Biochemist: An aspartate on a helix, with arginines nearby, marks this site on a YCII-related domain-containing protein from Kitasatospora.

The target sequence is: MYLVHMVLVAASTREMPDRLGELISSAARPEDRLEHLSVHLSAPGRLVVGAYLLAERLEEAERRAVALCDRALSTVPELRGWRLVDAGVPLLAPFYEGLL

The starting antibody Fv is: VH: EVQLQQSGPELVQPGASVKISCKTSGYTVTNNDIHWVKQSHGKSLEWIGGIDLEDGEASYKQSFKDKATLTVDKSSSTAYMELNSLTSEDSAVYYCATSQFDYWGQGTLVTVSA VL: DILLTQSPAILSVSPGERVSFSCRASQSIRFRLHWFQQRINGSPRLLIEYASLSLSGIPSRFSGSGSGTDFTLTINSVESEDIADYYCQQSARTPLTFGSGTKLEIK

This is the structural model for those sequences.
């Protein structure tokens, strides 16, 4: 299972839409193997979306997350004016603790 | 269950205009963009532009900006493309497709005769 | 504008052979590259999105690979129903662009 963070931006006056996690999840397909999705406003006009996906490789997870986000941006009216500017797997200190 | 039904073939004279329809069903028209694609005989696919079916906002490839006009009728779930000032170079099959290109209309043949 | 160059223009193979279609972008599009099949008199059909993600219902003999500028569609054992034109398309930048296509023929 992989966590992929996606960064969405809009005008700084834009508020985070209500129930955005549910709305983005509604654009998911079975083949995305989406297990969990989190959303938070990191700054005015900046959202971070965390997608947990089952995939065989990190590259596949990243591509599936971007595909999901692109579908949401084109089908979820509440996301009008938002755009995807970054996607990747974050490095988390707890995950590295087992390696250090 | 998602279907895009295009209007039938058009035979038109040079200098005329044509308006092609793309009726959508199986999901809400207000929640998706529709793209238009040209395919000339023996040639590749060329993106013309897209239109947001909710607010009617359109974007165009620069070369089509003065040739094509995209519109929507929300009440009938129908997108339209009007091609003006037709020449023989406009003879092609024209497709509509959903924003992810996972659903396509059947194509509309436009033939510009002499 | 991003140019997609497909090669070869025509592939002629026997049933059961493995074939590969090449698509090259004029600048990096990372993985925003999609593959379509178009049979005679048919509309384009999306096979592979984001370079390697197969659509539901696409035969497992189809696979895609690549990132950056070089992309490959592979059919690991060609069947007669695979006779078609194949196009790549990029979604990294507007205007959206398609490759010139590769025609698959069966000998």
């Amino acid at each position: 299972m992989y966590l992929v963070h996606m960064v969405l931006v809009a005008a700084s006056t834009r508020e985070m839409p209500d129930r955005l996690g549910e709305l983005i999840s509604s654009a998911a397909r079975p083949e995305d193997r989406l297990e969990h999705l989190s959303v938070h406003l990191s700054a005015p006009g900046r959202l971070v979306v965390g997608a947990y996906l089952l995939a065989e490789r990190l590259e596949e997870a990243e591509r599936r997350a971007v595909a999901l986000c692109d579908r949401a941006l084109s089908t979820v009216p509440e996301l009008r004016g938002w755009r995807l500017v970054d996607a990747g797997v974050p490095l988390l200190a707890p995950f590295y603790e087992g390696l250090l | 269950e998602v279907q895009l039904q295009q209007s039938g073939p058009e035979l038109v004279q040079p200098g005329a205009s044509v308006k092609i329809s793309c009726k959508t069903s199986g999901y809400t028209v207000t929640n998706n963009d529709i793209h238009w694609v040209k395919q000339s005989h023996g040639k590749s696919l060329e993106w013309i532009g897209g239109i947001d079916l909710e607010d009617g906002e359109a974007s165009y490839k620069q070369s089509f900006k003065d040739k094509a006009t995209l519109t929507v009728d929300k009440s009938s779930s129908t997108a339209y493309m009007e091609l003006n000032s037709l020449t023989s170079e406009d003879s092609a099959v024209y497709y509509c497709a959903t924003s992810q290109f996972d659903y396509w209309g059947q194509g509309t043949l436009v033939t510009v005769s002499a | 504008d991003i140019l997609l160059t497909q090669s070869p223009a025509i592939l002629s193979v026997s049933p059961g052979e493995r074939v590969s279609f090449s698509c090259r972008a004029s600048q990096s599009i990372r993985f925003r590259l999609h593959w379509f099949q178009q049979r005679i008199n048919g509309s384009p059909r999306l096979l592979i999105e984001y370079a390697s993600l197969s659509l539901s219902g696409i035969p497992s003999r189809f696979s895609g690979s690549g990132s950056g500028t070089d992309f490959t569609l592979t059919i690991n054992s060609v069947e007669s129903e695979d006779i078609a034109d194949y196009y790549c398309q990029q979604s990294a930048r507007t205007p959206l662009t398609f490759g010139s296509g590769t025609k698959l023929e069966i000998k």

How should I read the results?

Structural biologist: Every structure and every effect on binding here is computed, not measured. Numbering runs sequentially along each chain. Antibody residues carry VH or VL, and unlabelled residues belong to the target.

Biochemist: The first step combines VH p.Asp55His/p.Ser99Thr with VL p.Leu53Gly. What happens?

Structural biologist: Originally, VH Asp55 forms a salt bridge with Arg80, VH Ser99 hydrogen-bonds to Ser74, and VL Leu53 lies against Arg63 and Arg64. The variant ranks far worse, with no reliable placement on the target. Losing both a charge and a packing side chain may be responsible.

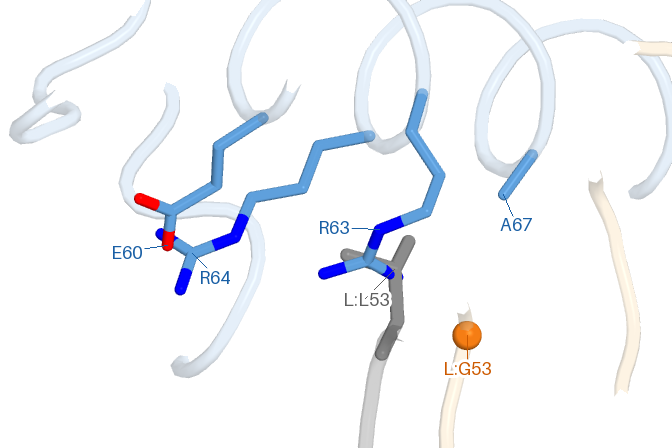
VL p.Leu53Gly near Arg63 and Arg64, with the old side chain gray, the new one orange and target residues blue. The close-ups each come from a single predicted structure, whose polar contacts are dashed; a bond that most other predictions lack is treated as absent in the text.

Biochemist: What about VH p.Asp102Asn with VL p.Phe31Ile/p.Ser52Asn?

Structural biologist: VH Asp102 pairs with Arg29, VL Phe31 covers Glu62, Arg63 and Val66, and VL Ser52 hydrogen-bonds to Arg63. The calculation strongly disfavors these swaps. The complex is too uncertain to show which matters.

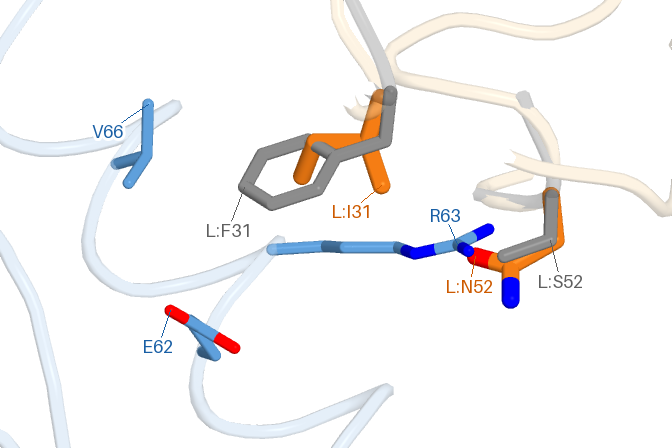
VL p.Phe31Ile/p.Ser52Asn by Glu62, Arg63 and Val66, overlaid on the earlier pose.

Biochemist: And VH p.Asn32Ser/p.Asp52Asn with VL p.Phe31Val?

Structural biologist: VH Asn32 grazes Ser74 and Thr75, VH Asp52 pairs with Arg80, and VL Phe31 rests on the helix. This ranks far worse and docks unconvincingly, perhaps because an acid and an aromatic ring again disappear together.

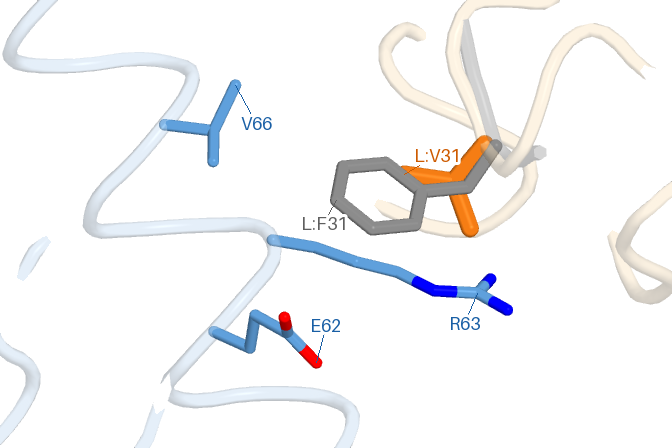
VL p.Phe31Val by Arg63 and Val66, overlaid on the earlier pose.

Biochemist: How does VH p.Asp102Glu with VL p.Tyr50Gln/p.Leu53Val fare?

Structural biologist: VH Asp102 meets Arg29. In CDR-L2, VL Tyr50 lies across Val66, Ala67 and Asp70, hydrogen-bonding to that aspartate, while VL Leu53 contacts Arg63 and Arg64. The step is expected to hurt greatly. No dependable pose emerges; glutamine and valine may cover the helix poorly.

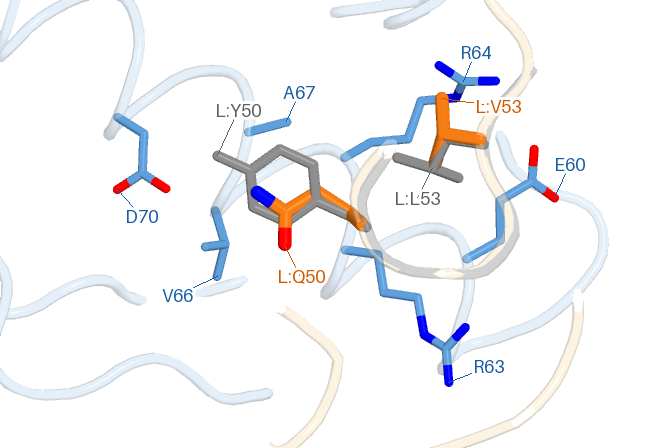
VL p.Tyr50Gln/p.Leu53Val by Arg64, Ala67 and Asp70, overlaid on the earlier pose.

Biochemist: What about VH p.Asn31Ser/p.Asn32Leu/p.Gln100Leu?

Structural biologist: VH Asn31 touches Pro77, VH Asn32 skims Ser74 and Thr75, and VH Gln100 leans on Arg71. This ranks better and becomes the best design so far. In CDR-H1, VH Leu32 nestles against Ser74, Thr75 and Pro77, with a backbone-to-backbone hydrogen bond to Ser74. In CDR-H3, VH Leu100 contacts Asp70 and Arg71. The closer fit plausibly outweighs VH Ser31 only brushing Ser74 and VH Ser99 losing its hydrogen bond, though no swap earns individual credit.

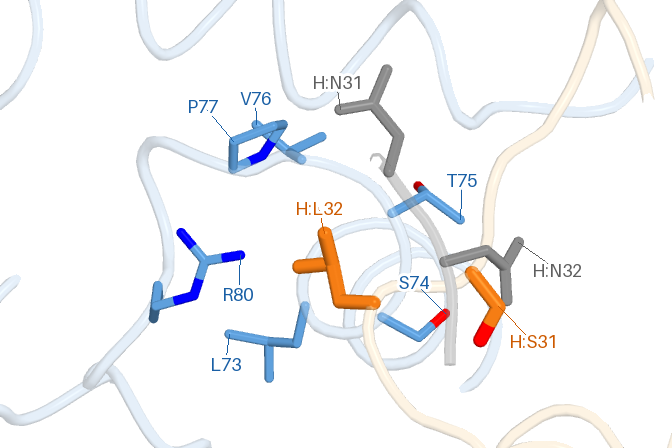
VH p.Asn31Ser/p.Asn32Leu beside Ser74, Thr75 and Pro77.

Biochemist: Building on that, VH p.Leu32Gln with VL p.Arg32Lys/p.Glu49Gln?

Structural biologist: VH Leu32 holds the Ser74 patch, VL Arg32 pairs with Asp70, and framework residue VL Glu49 bridges Arg29 and Arg71. The result ranks far worse, without a trustworthy pose. Disturbed charge pairing is a possible cause.

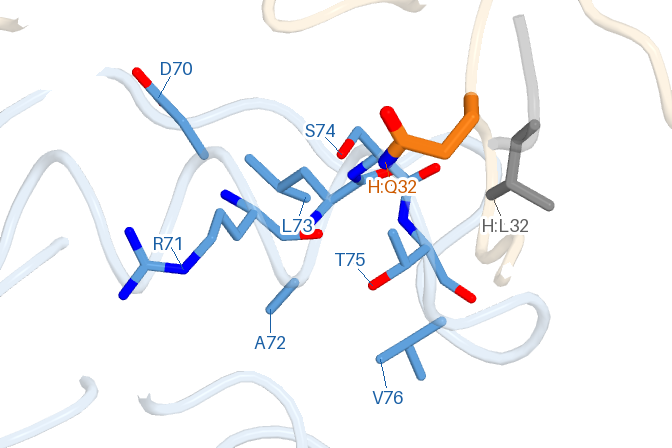
VH p.Leu32Gln by Ser74 and Thr75, overlaid on the earlier pose.

Biochemist: And VH p.Leu32Phe/p.Ser99Gly/p.Leu100Ala?

Structural biologist: VH Leu32 bonds to Ser74, VH Ser99 grazes it, and VH Leu100 covers Asp70 and Arg71. These swaps are strongly disfavored. VH Phe32 touches Thr75 and Pro77 without the backbone bond, VH Gly99 makes no lasting contact, and VH Ala100 merely brushes Arg29. Alanine is probably too short to cover the helix.

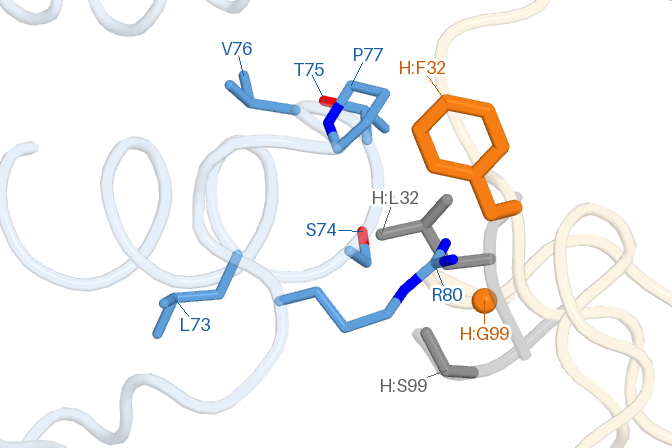
VH p.Leu32Phe/p.Ser99Gly near Ser74, Thr75 and Pro77.

Biochemist: Suppose VH p.Leu32Phe/p.Ser99Gly comes with VL p.Phe31Tyr instead?

Structural biologist: Both VH residues start at Ser74, and VL Phe31 at Arg63 and Val66. This ranks worse. Yet VH Phe32 keeps the backbone bond and adds Val76, while VL Tyr31 adds Glu62. VH Gly99 loses only a faint touch, so the contacts don't explain the decline.

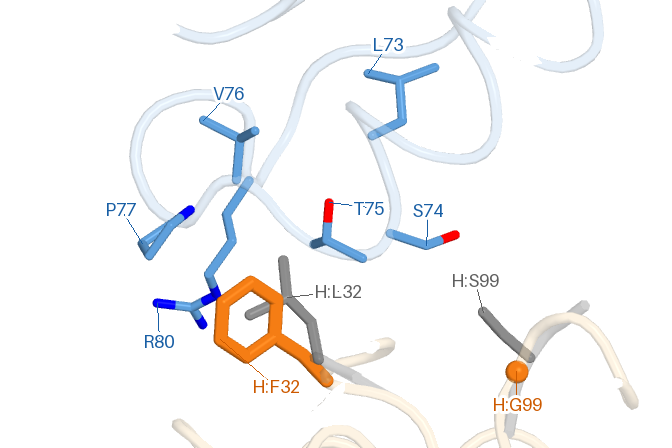
VH p.Leu32Phe/p.Ser99Gly near Ser74, Val76 and Pro77.

Biochemist: What does VH p.Leu32Lys/p.Asp33Ser/p.Ile34Met do?

Structural biologist: Of these, only VH Leu32 steadily engages the target. The ranking is about unchanged, and the swaps aren't kept. VH Lys32 retains the backbone bond without the packing, VH Leu100 leaves Asp70, and VL Glu49 loses Arg71. The backbone bond may therefore matter more than leucine itself.

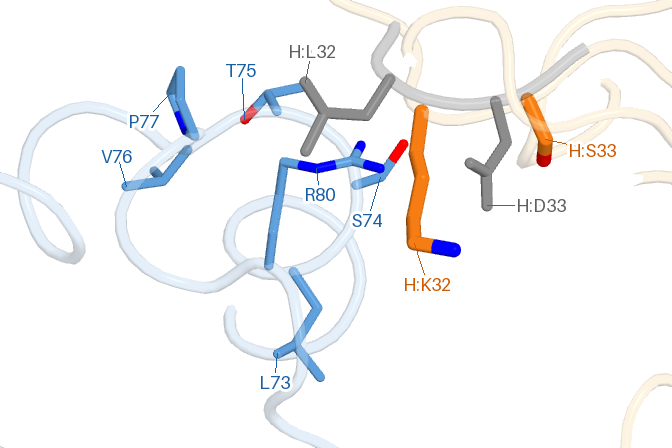
VH p.Leu32Lys/p.Asp33Ser near Ser74 and Pro77.

Biochemist: And VH p.Leu32Tyr with VL p.Arg32Pro/p.Ser52Gln?

Structural biologist: The old residues bond to Ser74, Asp70 and Arg63, respectively. Replacing them is expected to hurt badly, and the docking becomes uncertain. Proline cannot form the salt bridge and might distort CDR-L1.

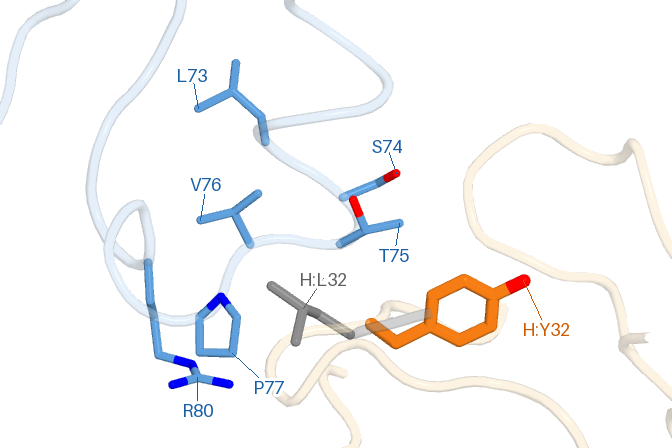
VH p.Leu32Tyr by Ser74 and Pro77, overlaid on the earlier pose.

Biochemist: How about VH p.Leu32Glu/p.Asp102Asn with VL p.Tyr50His?

Structural biologist: VH Leu32 sits on Ser74, VH Asp102 pairs with Arg29 in the starting model, and VL Tyr50 bonds to Asp70. This ranks far worse, with no credible pose. Histidine may fall short of Asp70, but the charge changes could also contribute.

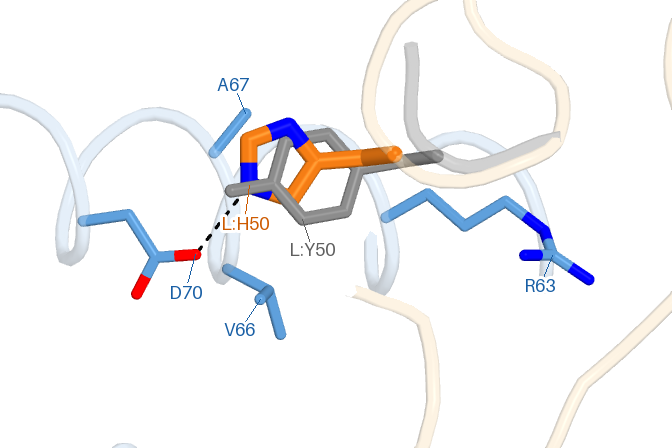
VL p.Tyr50His near Val66, Ala67 and Asp70.

Biochemist: And VH p.Val29Ser/p.Asp33Glu with VL p.Ala92Ile?

Structural biologist: VH Val29 touches Thr75, while the others have no stable target partner. The calculation favors this step, making it the best design so far. None of the new side chains consistently reaches the target, so their contacts offer no explanation; an indirect effect on loop shape is conceivable.

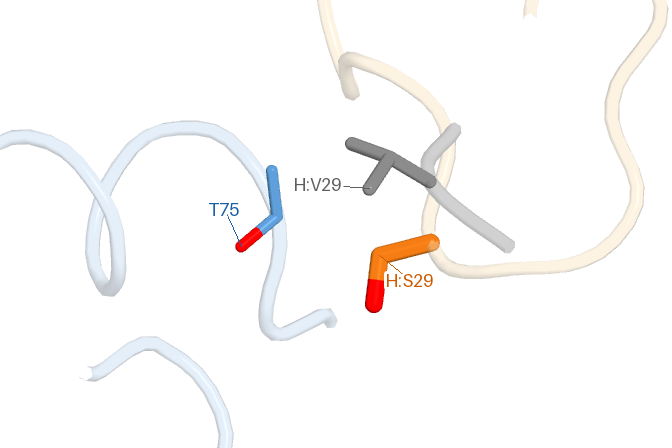
VH p.Val29Ser beside Thr75.

Biochemist: From there, VH p.Leu32Trp/p.Asp52Tyr/p.Leu100Ser?

Structural biologist: VH Leu32 bonds to Ser74, VH Asp52 pairs with Arg80, and VH Leu100 now spans Asp70, Arg71 and Ser74. The variant ranks worse. VH Trp32 keeps only Thr75, VH Tyr52 simply rests on Arg80, VH Ser100 grazes Arg29, and VH Glu54 leaves Arg80. New bonds from VH Asp55 to Arg80, VH Ser99 to Ser74 and VL Tyr50 to Arg63 apparently cannot compensate.

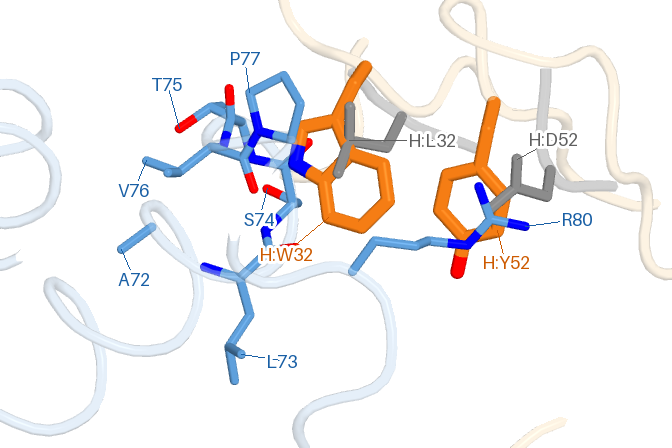
VH p.Leu32Trp/p.Asp52Tyr near Thr75 and Arg80.

Biochemist: What about VH p.Glu54Gln with VL p.Glu49Phe/p.Tyr50Phe?

Structural biologist: VH Glu54 lies against Arg80, VL Glu49 bridges Arg29 and Arg71, and VL Tyr50 bonds to Asp70. This is heavily disfavored and cannot be placed reliably. Removing acids and a hydroxyl probably suits this charged surface poorly.

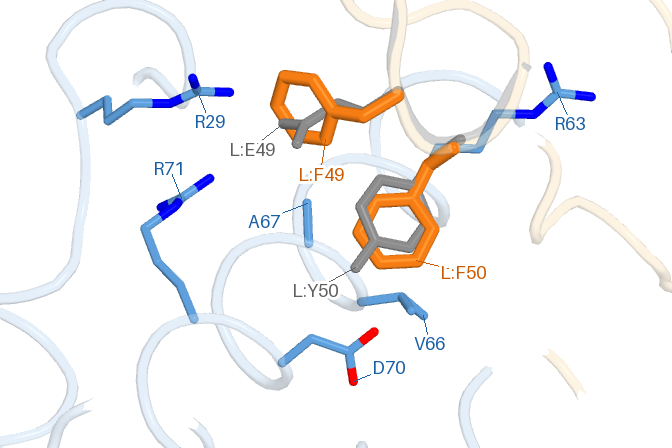
VL p.Glu49Phe/p.Tyr50Phe by Arg29, Asp70 and Arg71, overlaid on the earlier pose.

Biochemist: And VL p.Arg30Phe/p.Leu53Tyr/p.Ser56Asn?

Structural biologist: VL Arg30 skims Ala87, VL Leu53 covers Arg63 and Arg64, and VL Ser56 brushes Glu31. The step ranks far worse. VL Phe30 has no steady partner, and VL Asn56 still brushes Glu31. VL Tyr53 hydrogen-bonds to the target's Asp32 and contacts Arg64 and Ala67, while VL Glu49 loses Arg71. The bulkier tyrosine may shift CDR-L2.

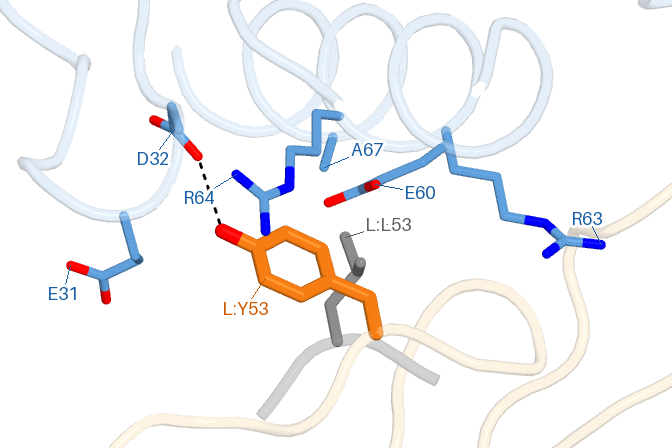
VL p.Leu53Tyr near the target's Asp32, Arg64 and Ala67.

Biochemist: How does VH p.Glu33Ala with VL p.Ile92Ala/p.Thr94Leu fare?

Structural biologist: None of the old residues contacts the target steadily. The swaps are expected to hurt greatly. The replacements make no stable contact either, but VH Leu100 loses Ser74 and VL Glu49 loses Arg71, hinting at lost support behind the interface.

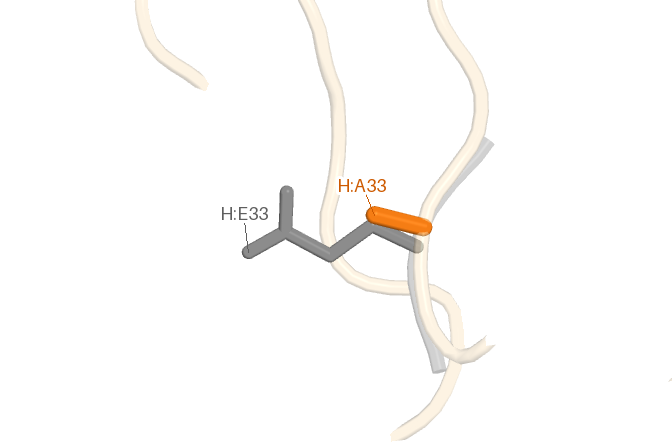
VH p.Glu33Ala, with no target residue close enough to draw.

Biochemist: And VH p.Ser31Asn/p.Leu32Gly with VL p.Tyr50Phe?

Structural biologist: VH Ser31 grazes Ser74, VH Leu32 bonds to it, and VL Tyr50 bonds to Asp70. This ranks far worse, leaving the pose unresolved. Glycine may loosen CDR-H1, and phenylalanine has no hydroxyl to offer Asp70.

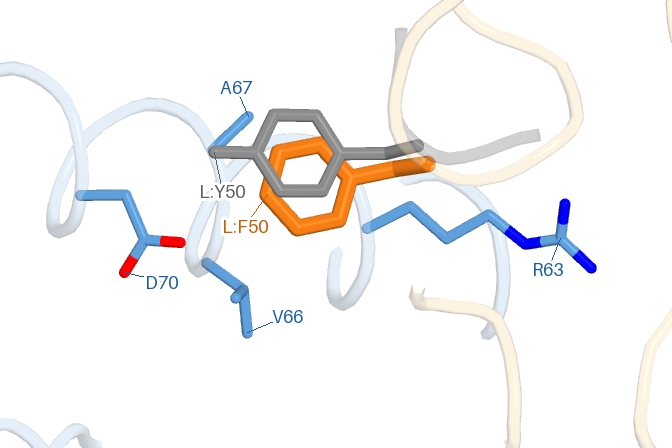
VL p.Tyr50Phe near Val66, Ala67 and Asp70.

Biochemist: What about VL p.Ser52Thr/p.Leu53Thr/p.Leu55Ile?

Structural biologist: VL Ser52 bonds to Arg63, VL Leu53 covers Arg63 and Arg64, and VL Leu55 skims Arg29. The calculation disfavors this step. VL Thr52 keeps its bond, but VL Thr53 and VL Ile55 disengage. VL Glu49 loses its salt bridges, and VL Gly66 its backbone bond to Arg63. Side chains branching near the backbone may fit this stretch poorly.

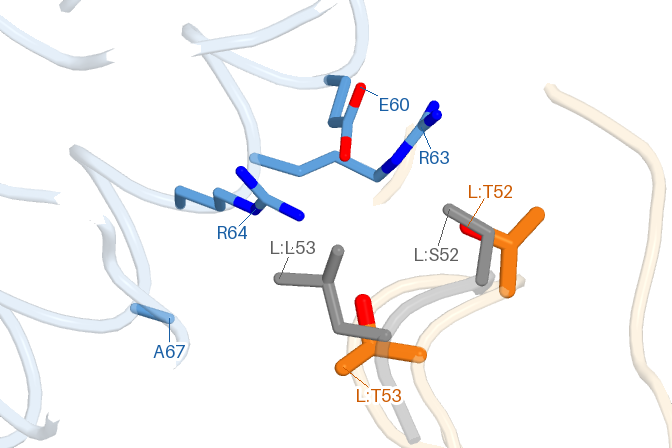
VL p.Ser52Thr/p.Leu53Thr near Arg63 and Arg64.

Biochemist: Which design comes out best overall?

Structural biologist: The one carrying VH p.Val29Ser/p.Asn31Ser/p.Asn32Leu/p.Asp33Glu/p.Gln100Leu and VL p.Ala92Ile. It ranks far better than the start, with a confidently predicted interface.

Its sequence is: VH: EVQLQQSGPELVQPGASVKISCKTSGYTSTSLEIHWVKQSHGKSLEWIGGIDLEDGEASYKQSFKDKATLTVDKSSSTAYMELNSLTSEDSAVYYCATSLFDYWGQGTLVTVSA VL: DILLTQSPAILSVSPGERVSFSCRASQSIRFRLHWFQQRINGSPRLLIEYASLSLSGIPSRFSGSGSGTDFTLTINSVESEDIADYYCQQSIRTPLTFGSGTKLEIK

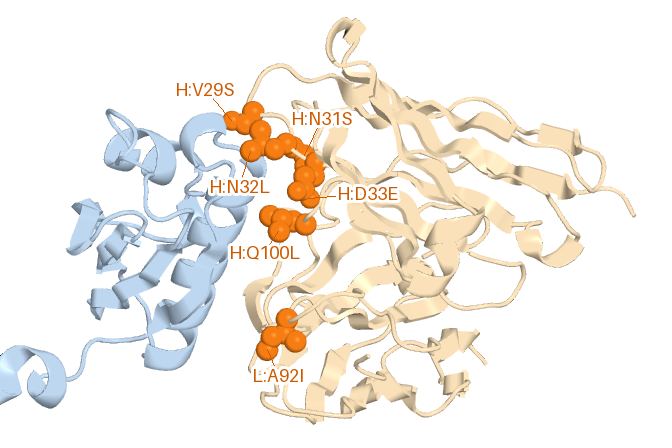
The whole final complex, with the target pale blue, the binder pale orange and side chains that differ from the start as orange spheres.

Biochemist: So what does this target want from a binder?

Structural biologist: The predictions favor complementary charges around a closely covered helix: VL Arg32 facing Asp70, VL Glu49 facing Arg29 and Arg71, and VH Asp52 and VH Glu54 beside Arg80. Along the helix, they favor an aromatic ring at VL Phe31, a ring with a hydroxyl at VL Tyr50, a small hydrogen-bonding residue at VL Ser52, and nonpolar packing from VL Leu53 and VH Leu100. VH Leu32 supplies the backbone bond to Ser74, which lysine also preserves at no apparent cost.

The calculation disfavors combinations that neutralize those charges, shrink the helix-covering side chains, replace VL Leu53 with tyrosine or introduce glycine into the loops. VH Glu33 and VL Ile92 seem worth keeping despite lacking steady contacts. Because the swaps always come in groups, each single-position preference remains an inference.